The target is a heat-shock protein from a Flavobacteriaceae bacterium.

Target sequence: MKSELKSKIAEAYTKEVLSSELFPKSVYAFCQKHNFQENEFYEGFSSLDAIKNYIWVAFHKNCKKVLKKNKSFSNYDSKEKFLAYLFSYFEVLTLNRSYVLYVLNAGHSLERLQNLKQLKDFRTHYLNFIKDILLSTENNSKLKEFNDKLFSEGTWIQFLVLLKFWIEDESLKFEKTDIAIEKSVQAVFDLLQSNPLEKWIDLGKFMVKEGFKL

Starting nanobody binder, numbered sequentially: QVQLVESGGGLVQAGGSLRLSCAASGRTSSTYGMGWFRQAPGKEREFVAAINLLIDRTYYADSVKGRFTISRDNAKNTVYLQMNSLKPEDTAVYYCAAGPYFSGDGFLYRPNLYWGQGTQVTVSS

The predicted pose of the binder on its target:
């Protein structure tokens, strides 16, 4: 019941944003226009902006649902799981391209940076998923915890770079994005094997030290 | 280290059908893309169809869309090309290919592909 209502509210929000090319002005106006009860809205969402957060998480959950239906997925190694996830996630984004482009590109440059806040809840789900498929839970040393966190943050930056690449991709069926996905995942796994974290830490310390001396 | 063996080629009349098979063996790590290319005499090898084995997404050259279907058999590590409504211009040597990724274009990944020996398809008028 609650999940079905949240989905209906999100669908109405998406259709209004795309058809009017305007964001709804208030919760009251939105609920009146789409025949929702305002108290039911607040049971599911704290604000209209919370709908944007929900939609990105819904993309993630839809992607995972599709992958779980693939009986071969449980037998994939970590690299194959990550590739399958990214290919599937960007397929979901492509099916919703008009919406995604609109909500990410709204406003001027400073406002566009603030548009990334809508990814907050998805980022949490994404990082948990990365932990589950890529990172071992054995050996909970402080060094391992730090390396795992740094690696997970790196894969989030990778996702953001791929998202920007996909937004600008003009190739047929977004084939260049698929290539970027494959190349970036290969690079991620090459970094895992090489254990380069200490070198990145040393570079970071150097840059902070030299930056203050400027 | 991936070996690809094609089968199912032959002679067929225009409008007929053939089904090509490609069995993959050996080490298949990072070979989640498989597909078919073809080469007619005096022409460059051209993309026909591909499948991403991780998500079952398929790609087709415009010249074969609606006539050819690529599929796979999970149990046998085999990819198929069902070719219907064959035309004389489909006459070529058909090569199976495998690699870390296939795009509809194929050009960016060609140096990294494993290739089969090829199977002749001849469509008579």
């Amino acid at each position: 019941m609650k999940s079905e209502l949240k989905s209906k509210i999100a669908e109405a929000y998406t259709k209004e944003v795309l058809s009017s090319e305007l964001f709804p002005k208030s919760v009251y106006a939105f609920c009146q226009k789409h025949n929702f009860q305002e108290n039911e809205f607040y049971e599911g969402f704290s604000s209209l902006d919370a709908i944007k957060n929900y939609i990105w998480v819904a993309f993630h959950k839809n992607c995972k649902k599709v992958l779980k239906k693939n009986k071969s997925f449980s037998n994939y190694d970590s690299k194959e799981k990550f590739l399958a996830y990214l290919f599937s996630y960007f397929e979901v984004l492509t099916l919703n391209r008009s919406y995604v482009l609109y909500v990410l590109n709204a406003g001027h440059s400073l406002e566009r940076l603030q548009n990334l806040k809508q990814l907050k809840d998805f980022r949490t789900h994404y990082l948990n998923f990365i932990k589950d498929i890529l990172l071992s839970t054995e050996n909970n040393s402080k060094l391992k915890e730090f390396n795992d966190k740094l690696f997970s943050e790196g894969t989030w930056i990778q996702f953001l770079v791929l998202l920007k690449f996909w937004i600008e991709d003009e190739s047929l069926k977004f084939e260049k994005t698929d290539i970027a996905i494959e190349k970036s995942v290969q690079a991620v796994f090459d970094l895992l094997q090489s254990n380069p974290l200490e070198k990145w830490i040393d570079l970071g310390k150097f840059m902070v030290k030299e930056g203050f001396k400027l | 280290q991936v070996q690809l063996v094609e089968s199912g080629g032959g002679l067929v009349q225009a409008g007929g059908s053939l089904r090509l098979s490609c069995a993959a063996s050996g080490r298949t790590s990072s070979t989640y893309g498989m597909g078919w290319f073809r080469q007619a005499p005096g022409k460059e090898r051209e993309f026909v169809a591909a499948i991403n084995l991780l998500i079952d997404r398929t790609y087709y050259a415009d010249s074969v869309k609606g006539r050819f279907t690529i599929s796979r058999d999970n149990a046998k590590n085999t990819v198929y090309l069902q070719m219907n409504s064959l035309k004389p211009e489909d006459t070529a040597v058909y090569y199976c290919a495998a690699g870390p990724y296939f795009s509809g274009d194929g050009f960016l990944y060609r140096p990294n592909l494993y290739w089969g020996q090829g199977t002749q398809v001849t469509v008579s008028s």

All structures and binding outcomes here are computed predictions, not measurements.

## Design 1

Problem: Would methionine in place of Ser30, phenylalanine in place of Ile55 and lysine in place of Tyr109 make the binder better or worse than the starting parent sequence?

Solution: Far worse, the prediction says, with no reliable binding arrangement. Binder Ile55, in the CDR2 loop, rests on target Ala84 and Phe87, and CDR3's Tyr109 on target Ile179. Extra bulk or charge may disturb these nonpolar contacts. Binder Ser30 only grazes the target.

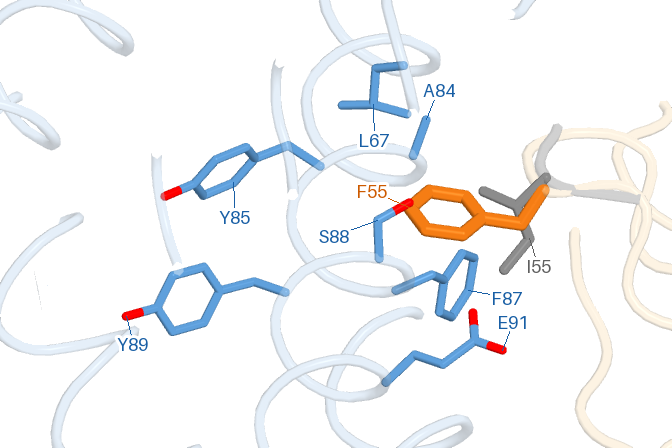
Phenylalanine (orange) in place of Ile55 (gray), overlaid on the parent pose near target Ala84 and Phe87 (blue). Dashes in these pictures mark polar contacts in a single prediction; the discussion ignores those that don't recur across predictions.

## Design 2

Problem: Up, down or flat: where does predicted binding go with arginine in place of Leu54 and histidine in place of Arg57?

Solution: Sharply down, and no convincing complex forms. In CDR2, Leu54 nestles against target Tyr76, Glu80, Leu83 and Ala84, while Arg57 forms salt bridges with target Glu91 and Asp178. The substitutions probably push charge into a largely nonpolar patch and withdraw it from an acidic one.

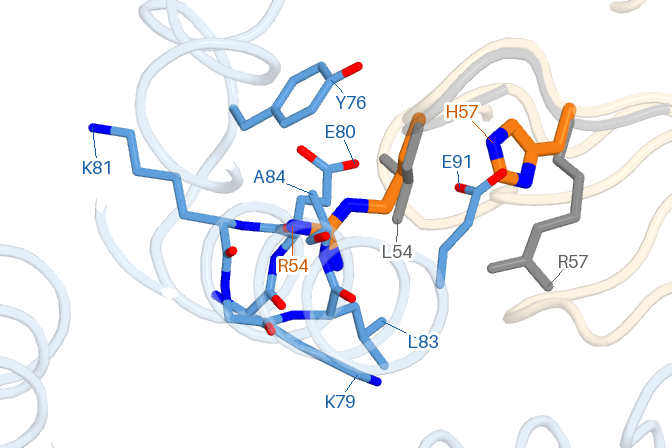
Arginine in place of Leu54 and histidine in place of Arg57, overlaid on the parent pose near target Tyr76, Leu83 and Glu91.

## Design 3

Problem: Are tyrosine in place of Leu54 and phenylalanine in place of Tyr101 tolerated without loss of predicted affinity?

Solution: No, predicted affinity is lost, and the binder's placement becomes uncertain. Tyrosine may be too large for the leucine's niche, and phenylalanine lacks the hydroxyl with which CDR3's Tyr101 can hydrogen-bond to target Asp178.

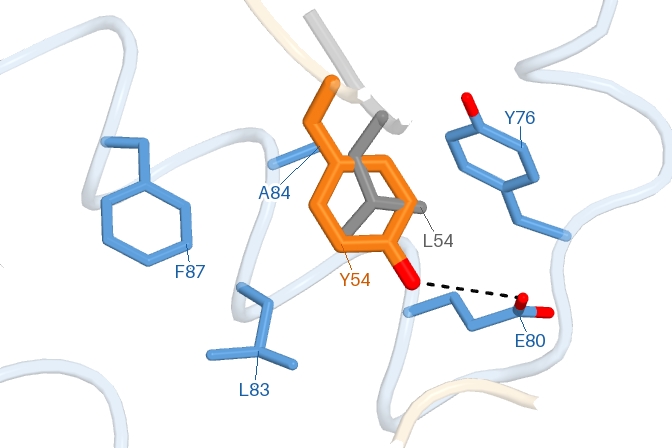
Tyrosine in place of Leu54, near target Tyr76, Leu83 and Phe87.

## Design 4

Problem: What affinity change is expected from arginine in place of Pro100, lysine in place of Ser103 and of Phe107, and glycine in place of Tyr109?

Solution: A predicted increase, making this the parent sequence. The binder shifts, and its CDR3 now pairs with target acids: Lys103 forms salt bridges with Glu91 and Asp178, and Arg100 with Glu182. Binder Lys103 also hydrogen-bonds to the backbone of target Lys173. Binder Lys107 merely brushes target Glu175, and Gly109 gives up the contact with target Ile179. Complementary charge likely helps, though no substitution is tested alone.

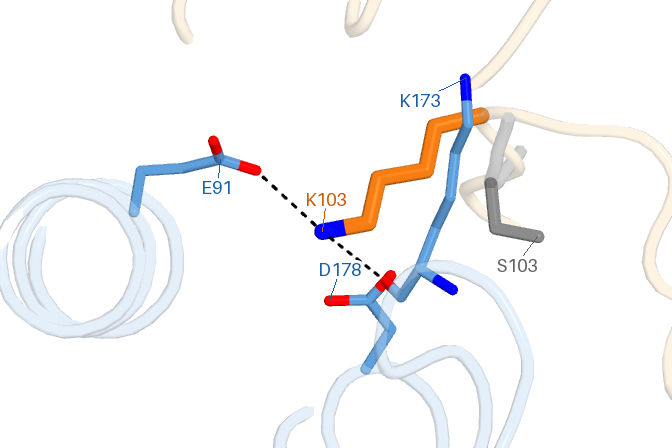
Lysine in place of Ser103, with the old binder overlaid on the new pose, near target Glu91, Lys173 and Asp178.

## Design 5

Problem: Is a design with tryptophan in place of Leu53, threonine in place of Lys103, arginine in place of Lys107 and tyrosine in place of Gly109 an upgrade?

Solution: No, it is a large predicted downgrade, without a dependable pose. Of the replaced binder residues, only Lys103 is firmly engaged. Short, neutral threonine cannot reproduce its salt bridges, and two added aromatic side chains may also crowd the loops.

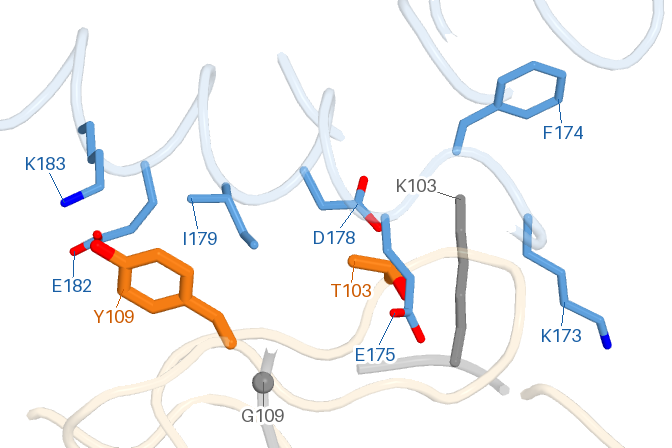
Tyrosine in place of Gly109 and threonine in place of Lys103, overlaid on the parent pose near target Lys173, Asp178 and Ile179.

## Design 6

Problem: Would isoleucine in place of Leu54, lysine in place of Arg57 and valine in place of Leu108 make predicted binding better or worse?

Solution: Worse than the parent sequence, as modelled. Binder Ile54 keeps its backbone hydrogen bonds but loses packing against target Tyr76, Glu80 and Phe87, and binder Tyr101 also leaves Phe87. These losses may outweigh binder Lys57 settling against target Glu91 and binder Val108 reaching target Ile179.

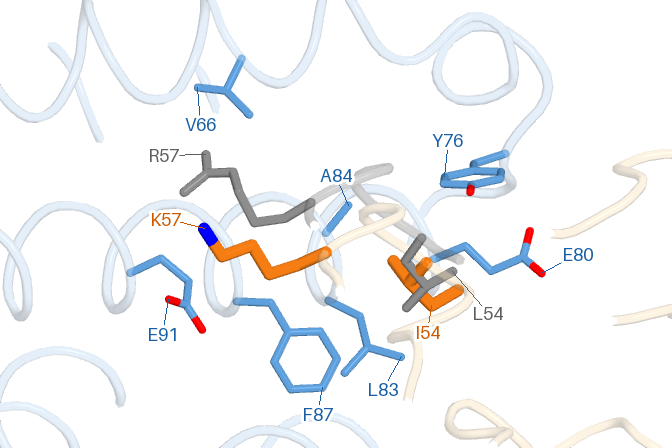
Isoleucine in place of Leu54 and lysine in place of Arg57, near target Leu83, Phe87 and Glu91.

## Design 7

Problem: Up, down or flat: how do valine in place of Thr31 and valine in place of Leu108 move predicted binding?

Solution: Up, and both substitutions enter the parent sequence. Binder Val108 holds target Lys176 and adds nonpolar contact with Ile179. Binder Lys103 gains a backbone hydrogen bond to target Glu175, although binder Arg100 loses its salt bridge. Val31 in CDR1 makes no lasting contact, so Val108 seems the likelier contributor, without being isolated.

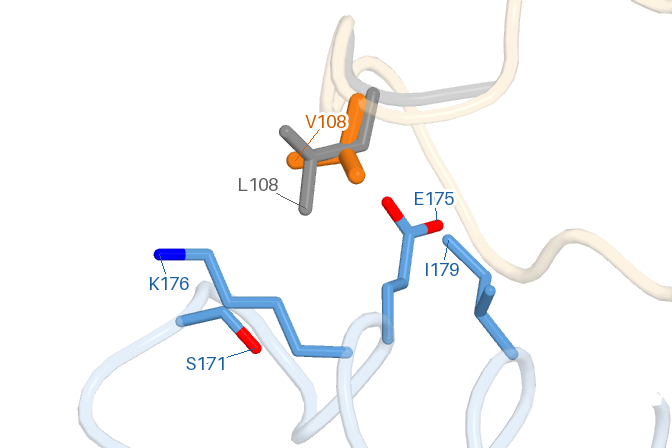
Valine in place of Leu108, near target Glu175, Lys176 and Ile179.

## Design 8

Problem: Does the binder tolerate phenylalanine in place of Tyr32, valine in place of Leu54, methionine in place of Ile55 and asparagine in place of Lys103?

Solution: No, much predicted affinity is lost, and the docking is unreliable. The first three substitutions reshape the surface that meets target Leu83, Ala84 and Phe87, while asparagine removes the charge facing target Glu91 and Asp178. Either disruption could be responsible.

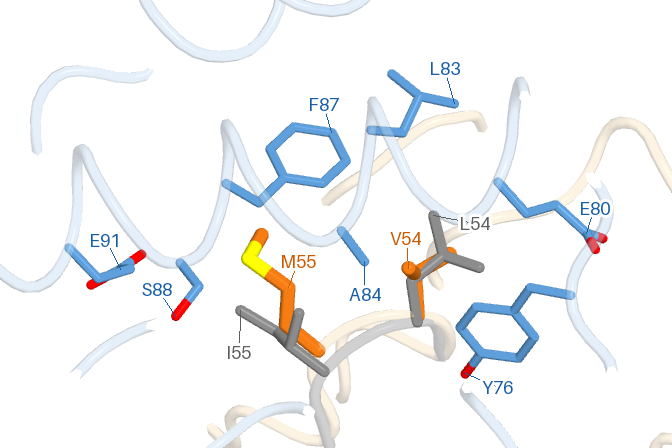
Valine in place of Leu54 and methionine in place of Ile55, overlaid on the parent pose near target Leu83, Ala84 and Phe87.

## Design 9

Problem: What is the expected affinity change with glutamate in place of Arg100, serine in place of Lys103, threonine in place of Val108 and aspartate in place of Asn112?

Solution: A large predicted decrease. The binder moves, and its Glu100 pairs with target Lys79. However, binder Ser103 lacks the lysine's salt bridges, Thr108 lets go of target Lys176 and Ile179, and binder Asp112 finds no partner. A more negative CDR3 probably suits this acidic surface poorly.

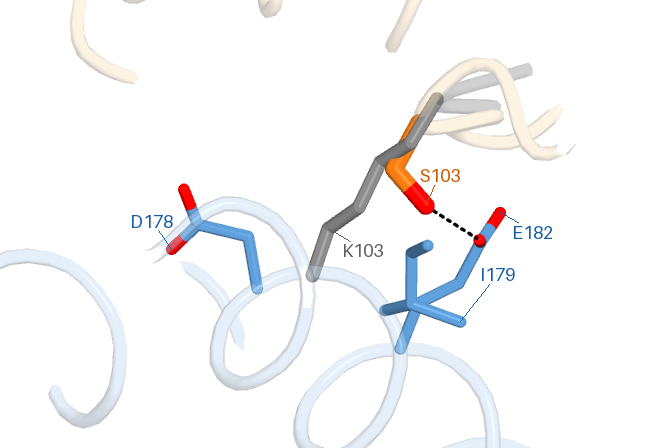
Serine in place of Lys103, with the old binder overlaid on the new pose, near target Asp178, Ile179 and Glu182.

## Design 10

Problem: Is a design with isoleucine in place of Leu54, histidine in place of Tyr59 and glutamate in place of Pro111 an upgrade?

Solution: Yes, it is a predicted upgrade and becomes the parent sequence. Unlike in Design 6, binder Ile54 and Tyr101 both stay against target Phe87, and binder Asn52 joins them. Yet Ile54 touches fewer residues than leucine, binder His59 loses the hydrogen bond to target Glu91, and binder Glu111 has no steady contact. The contacts do not clearly explain the gain.

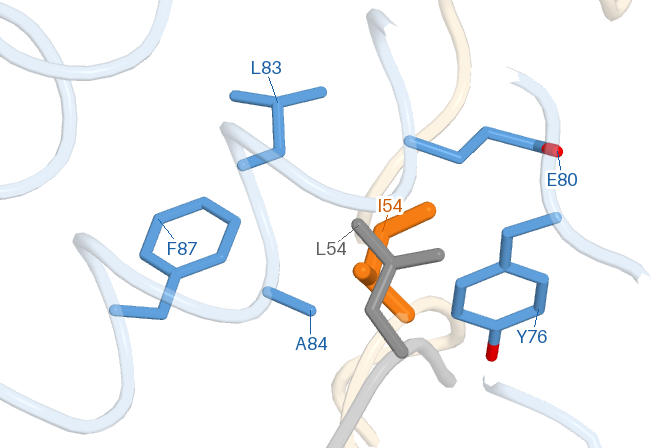
Isoleucine in place of Leu54, near target Leu83, Ala84 and Phe87.

## Design 11

Problem: Would glycine in place of Tyr101, leucine in place of Val108 and proline in place of Glu111 make a better or worse binder?

Solution: Far worse by prediction, with no trustworthy complex. Leu108 and Pro111 both occur in earlier parent sequences, so suspicion falls on binder Gly101. It removes the ring lying against target Phe87 and Asp178 and may loosen CDR3.

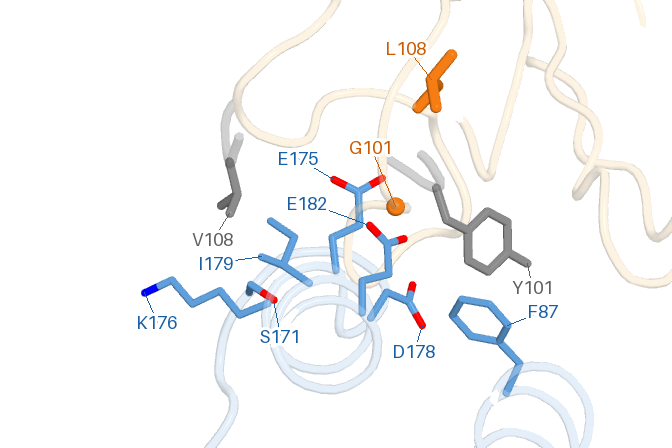
Glycine in place of Tyr101 and leucine in place of Val108, overlaid on the parent pose near target Phe87, Lys176 and Asp178.

## Design 12

Problem: Up, down or flat: how does predicted binding respond to aspartate in place of Asn52, glutamine in place of Arg100 and lysine in place of Gly106?

Solution: Steeply down, leaving the pose unresolved. In the parent sequence, Arg100 pairs with target Glu175, a salt bridge that glutamine cannot make. Binder Asp52 would also set a charge beside target Phe87, which is plausibly costly. Binder Gly106 hardly meets the target, so its role is unclear.

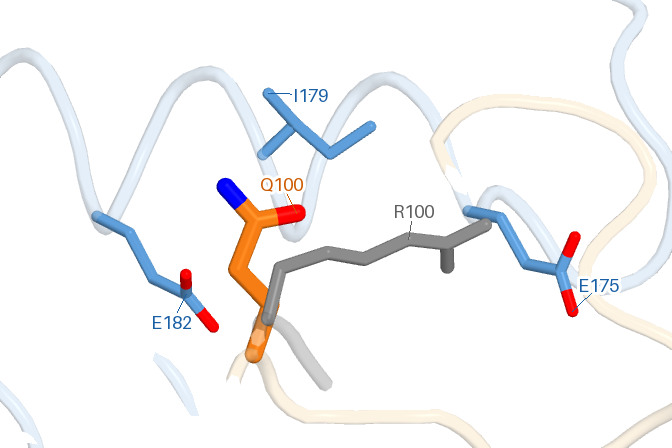
Glutamine in place of Arg100, near target Glu175, Ile179 and Glu182.

## Design 13

Problem: Are leucine in place of Ile54 and of Val108, phenylalanine in place of Lys107 and tyrosine in place of Gly109 tolerated?

Solution: No, predicted affinity falls greatly. These restored residues actually add contacts, including a hydrogen bond from binder Tyr109 to target Asp178. Meanwhile, binder Arg100 switches from target Glu175 to Glu182, binder Lys103 loses its backbone bond to Glu175, and binder Asn52 leaves target Phe87. Reduced positive charge may matter, but the contacts alone do not explain such a drop.

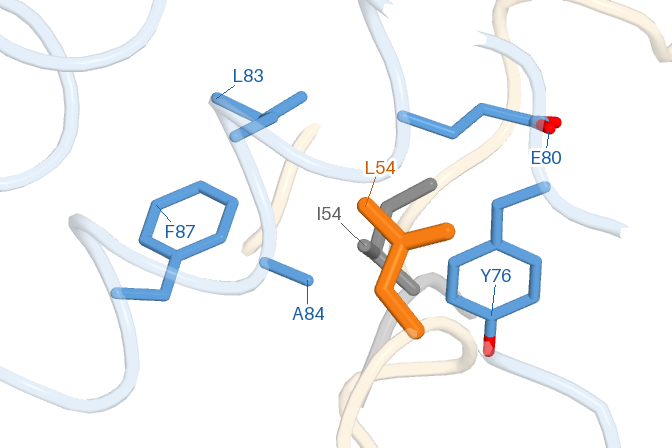
Leucine in place of Ile54, near target Tyr76, Glu80 and Leu83.

## Design 14

Problem: What affinity change is expected from aspartate in place of Tyr32, valine in place of Ile54, lysine in place of Arg100 and serine in place of Gly106?

Solution: A large computed decrease, with no credible pose. CDR1's Tyr32 leans on target Leu83 and Glu182, where aspartate would likely lose packing and meet repulsion. The smaller binder Val54 may also underfill its niche, while Lys100 at least preserves the charge.

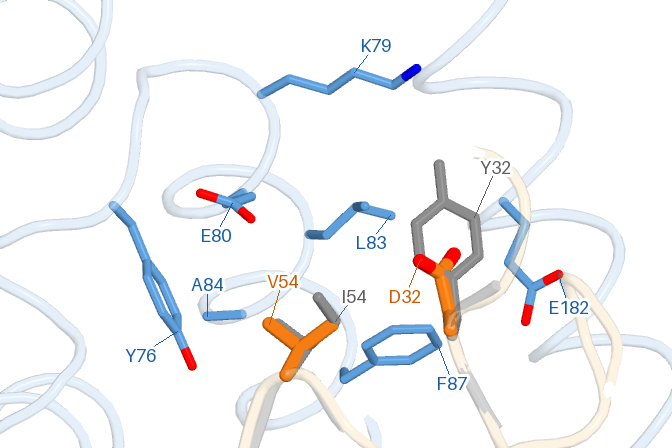
Valine in place of Ile54 and aspartate in place of Tyr32, overlaid on the parent pose near target Leu83, Phe87 and Glu182.

## Design 15

Problem: Do phenylalanine in place of Tyr32, proline in place of Leu53, lysine in place of Arg57 and serine in place of Gly104 amount to an upgrade?

Solution: No, the model gives a severe downgrade and cannot place the binder securely. Binder Pro53 may distort CDR2, and Ser104 may disturb the glycine's backbone hydrogen bond to target Glu175. Binder Phe32 keeps a ring and Lys57 a charge, though lysine may pair differently with target Glu91.

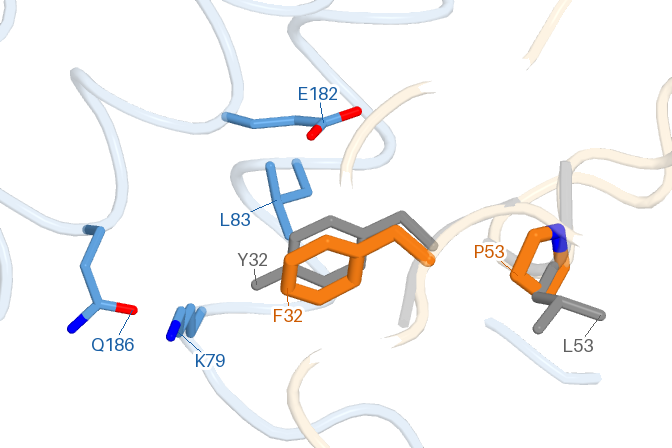
Phenylalanine in place of Tyr32 and proline in place of Leu53, overlaid on the parent pose near target Lys79, Leu83 and Glu182.

## Design 16

Problem: Would leucine in place of Ile54 and of Val108, with serine in place of Lys103, make predicted binding better or worse?

Solution: Worse than the parent sequence, as computed. Both leucines touch more of the target, but binder Ser103 trades a salt bridge with target Asp178 for a hydrogen bond and loses the backbone bonds to target Lys173 and Glu175. Binder Tyr101 also slips off target Phe87. The added contacts apparently fail to compensate.

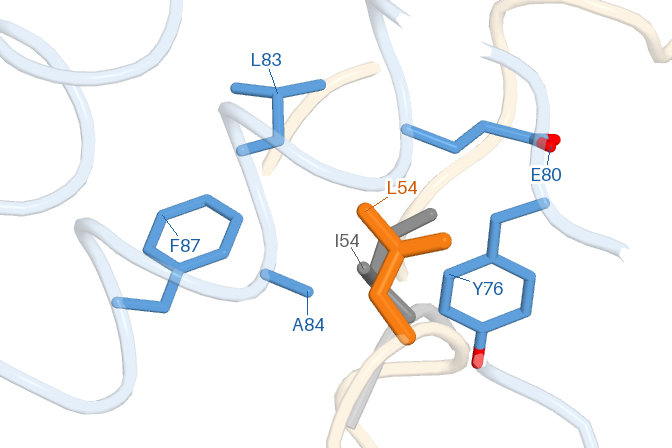
Leucine in place of Ile54, near target Tyr76, Ala84 and Phe87.

## What the predictions favor

Design 10 is the best overall, with far better predicted binding than the start. It carries the substitutions of Designs 4, 7 and 10.

Final sequence: QVQLVESGGGLVQAGGSLRLSCAASGRTSSVYGMGWFRQAPGKEREFVAAINLIIDRTHYADSVKGRFTISRDNAKNTVYLQMNSLKPEDTAVYYCAAGRYFKGDGKVGRENLYWGQGTQVTVSS

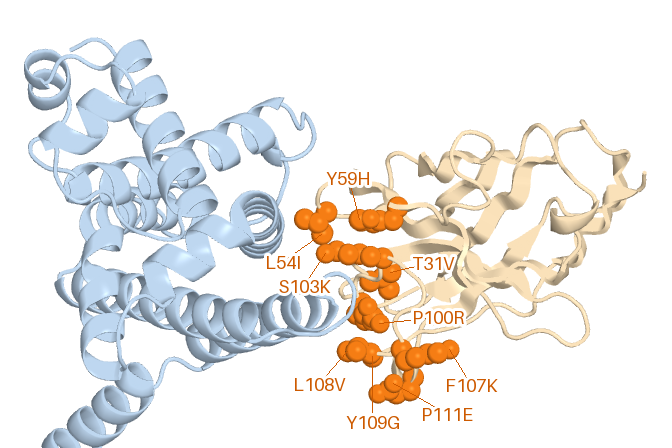
The final complex, with the target pale blue, the binder pale orange and side chains that differ from the start as orange spheres.

Because substitutions always come in groups, each preference is an inference. On the target's nonpolar patch of Leu83, Ala84 and Phe87, the predictions favor medium aliphatic side chains, isoleucine or leucine at binder position 54 and isoleucine at 55, flanked by Tyr32, Asn52 and Tyr101. A compact binder Val108 suits the spot beside target Lys176.

For the target's acids, they favor long, positive binder side chains: Arg57 facing Glu91, Arg100 facing Glu175 and Lys103 facing Asp178. Binder Lys103 and Gly104 add backbone hydrogen bonds, and every design that removes Lys103 fares worse.

The predictions argue against charged, aromatic or smaller residues at binder position 54, removing the rings at 32 or 101, and neutral or acidic replacements at 100 and 103. They favor a close nonpolar fit bordered by well-placed positive charge over simply adding contacts.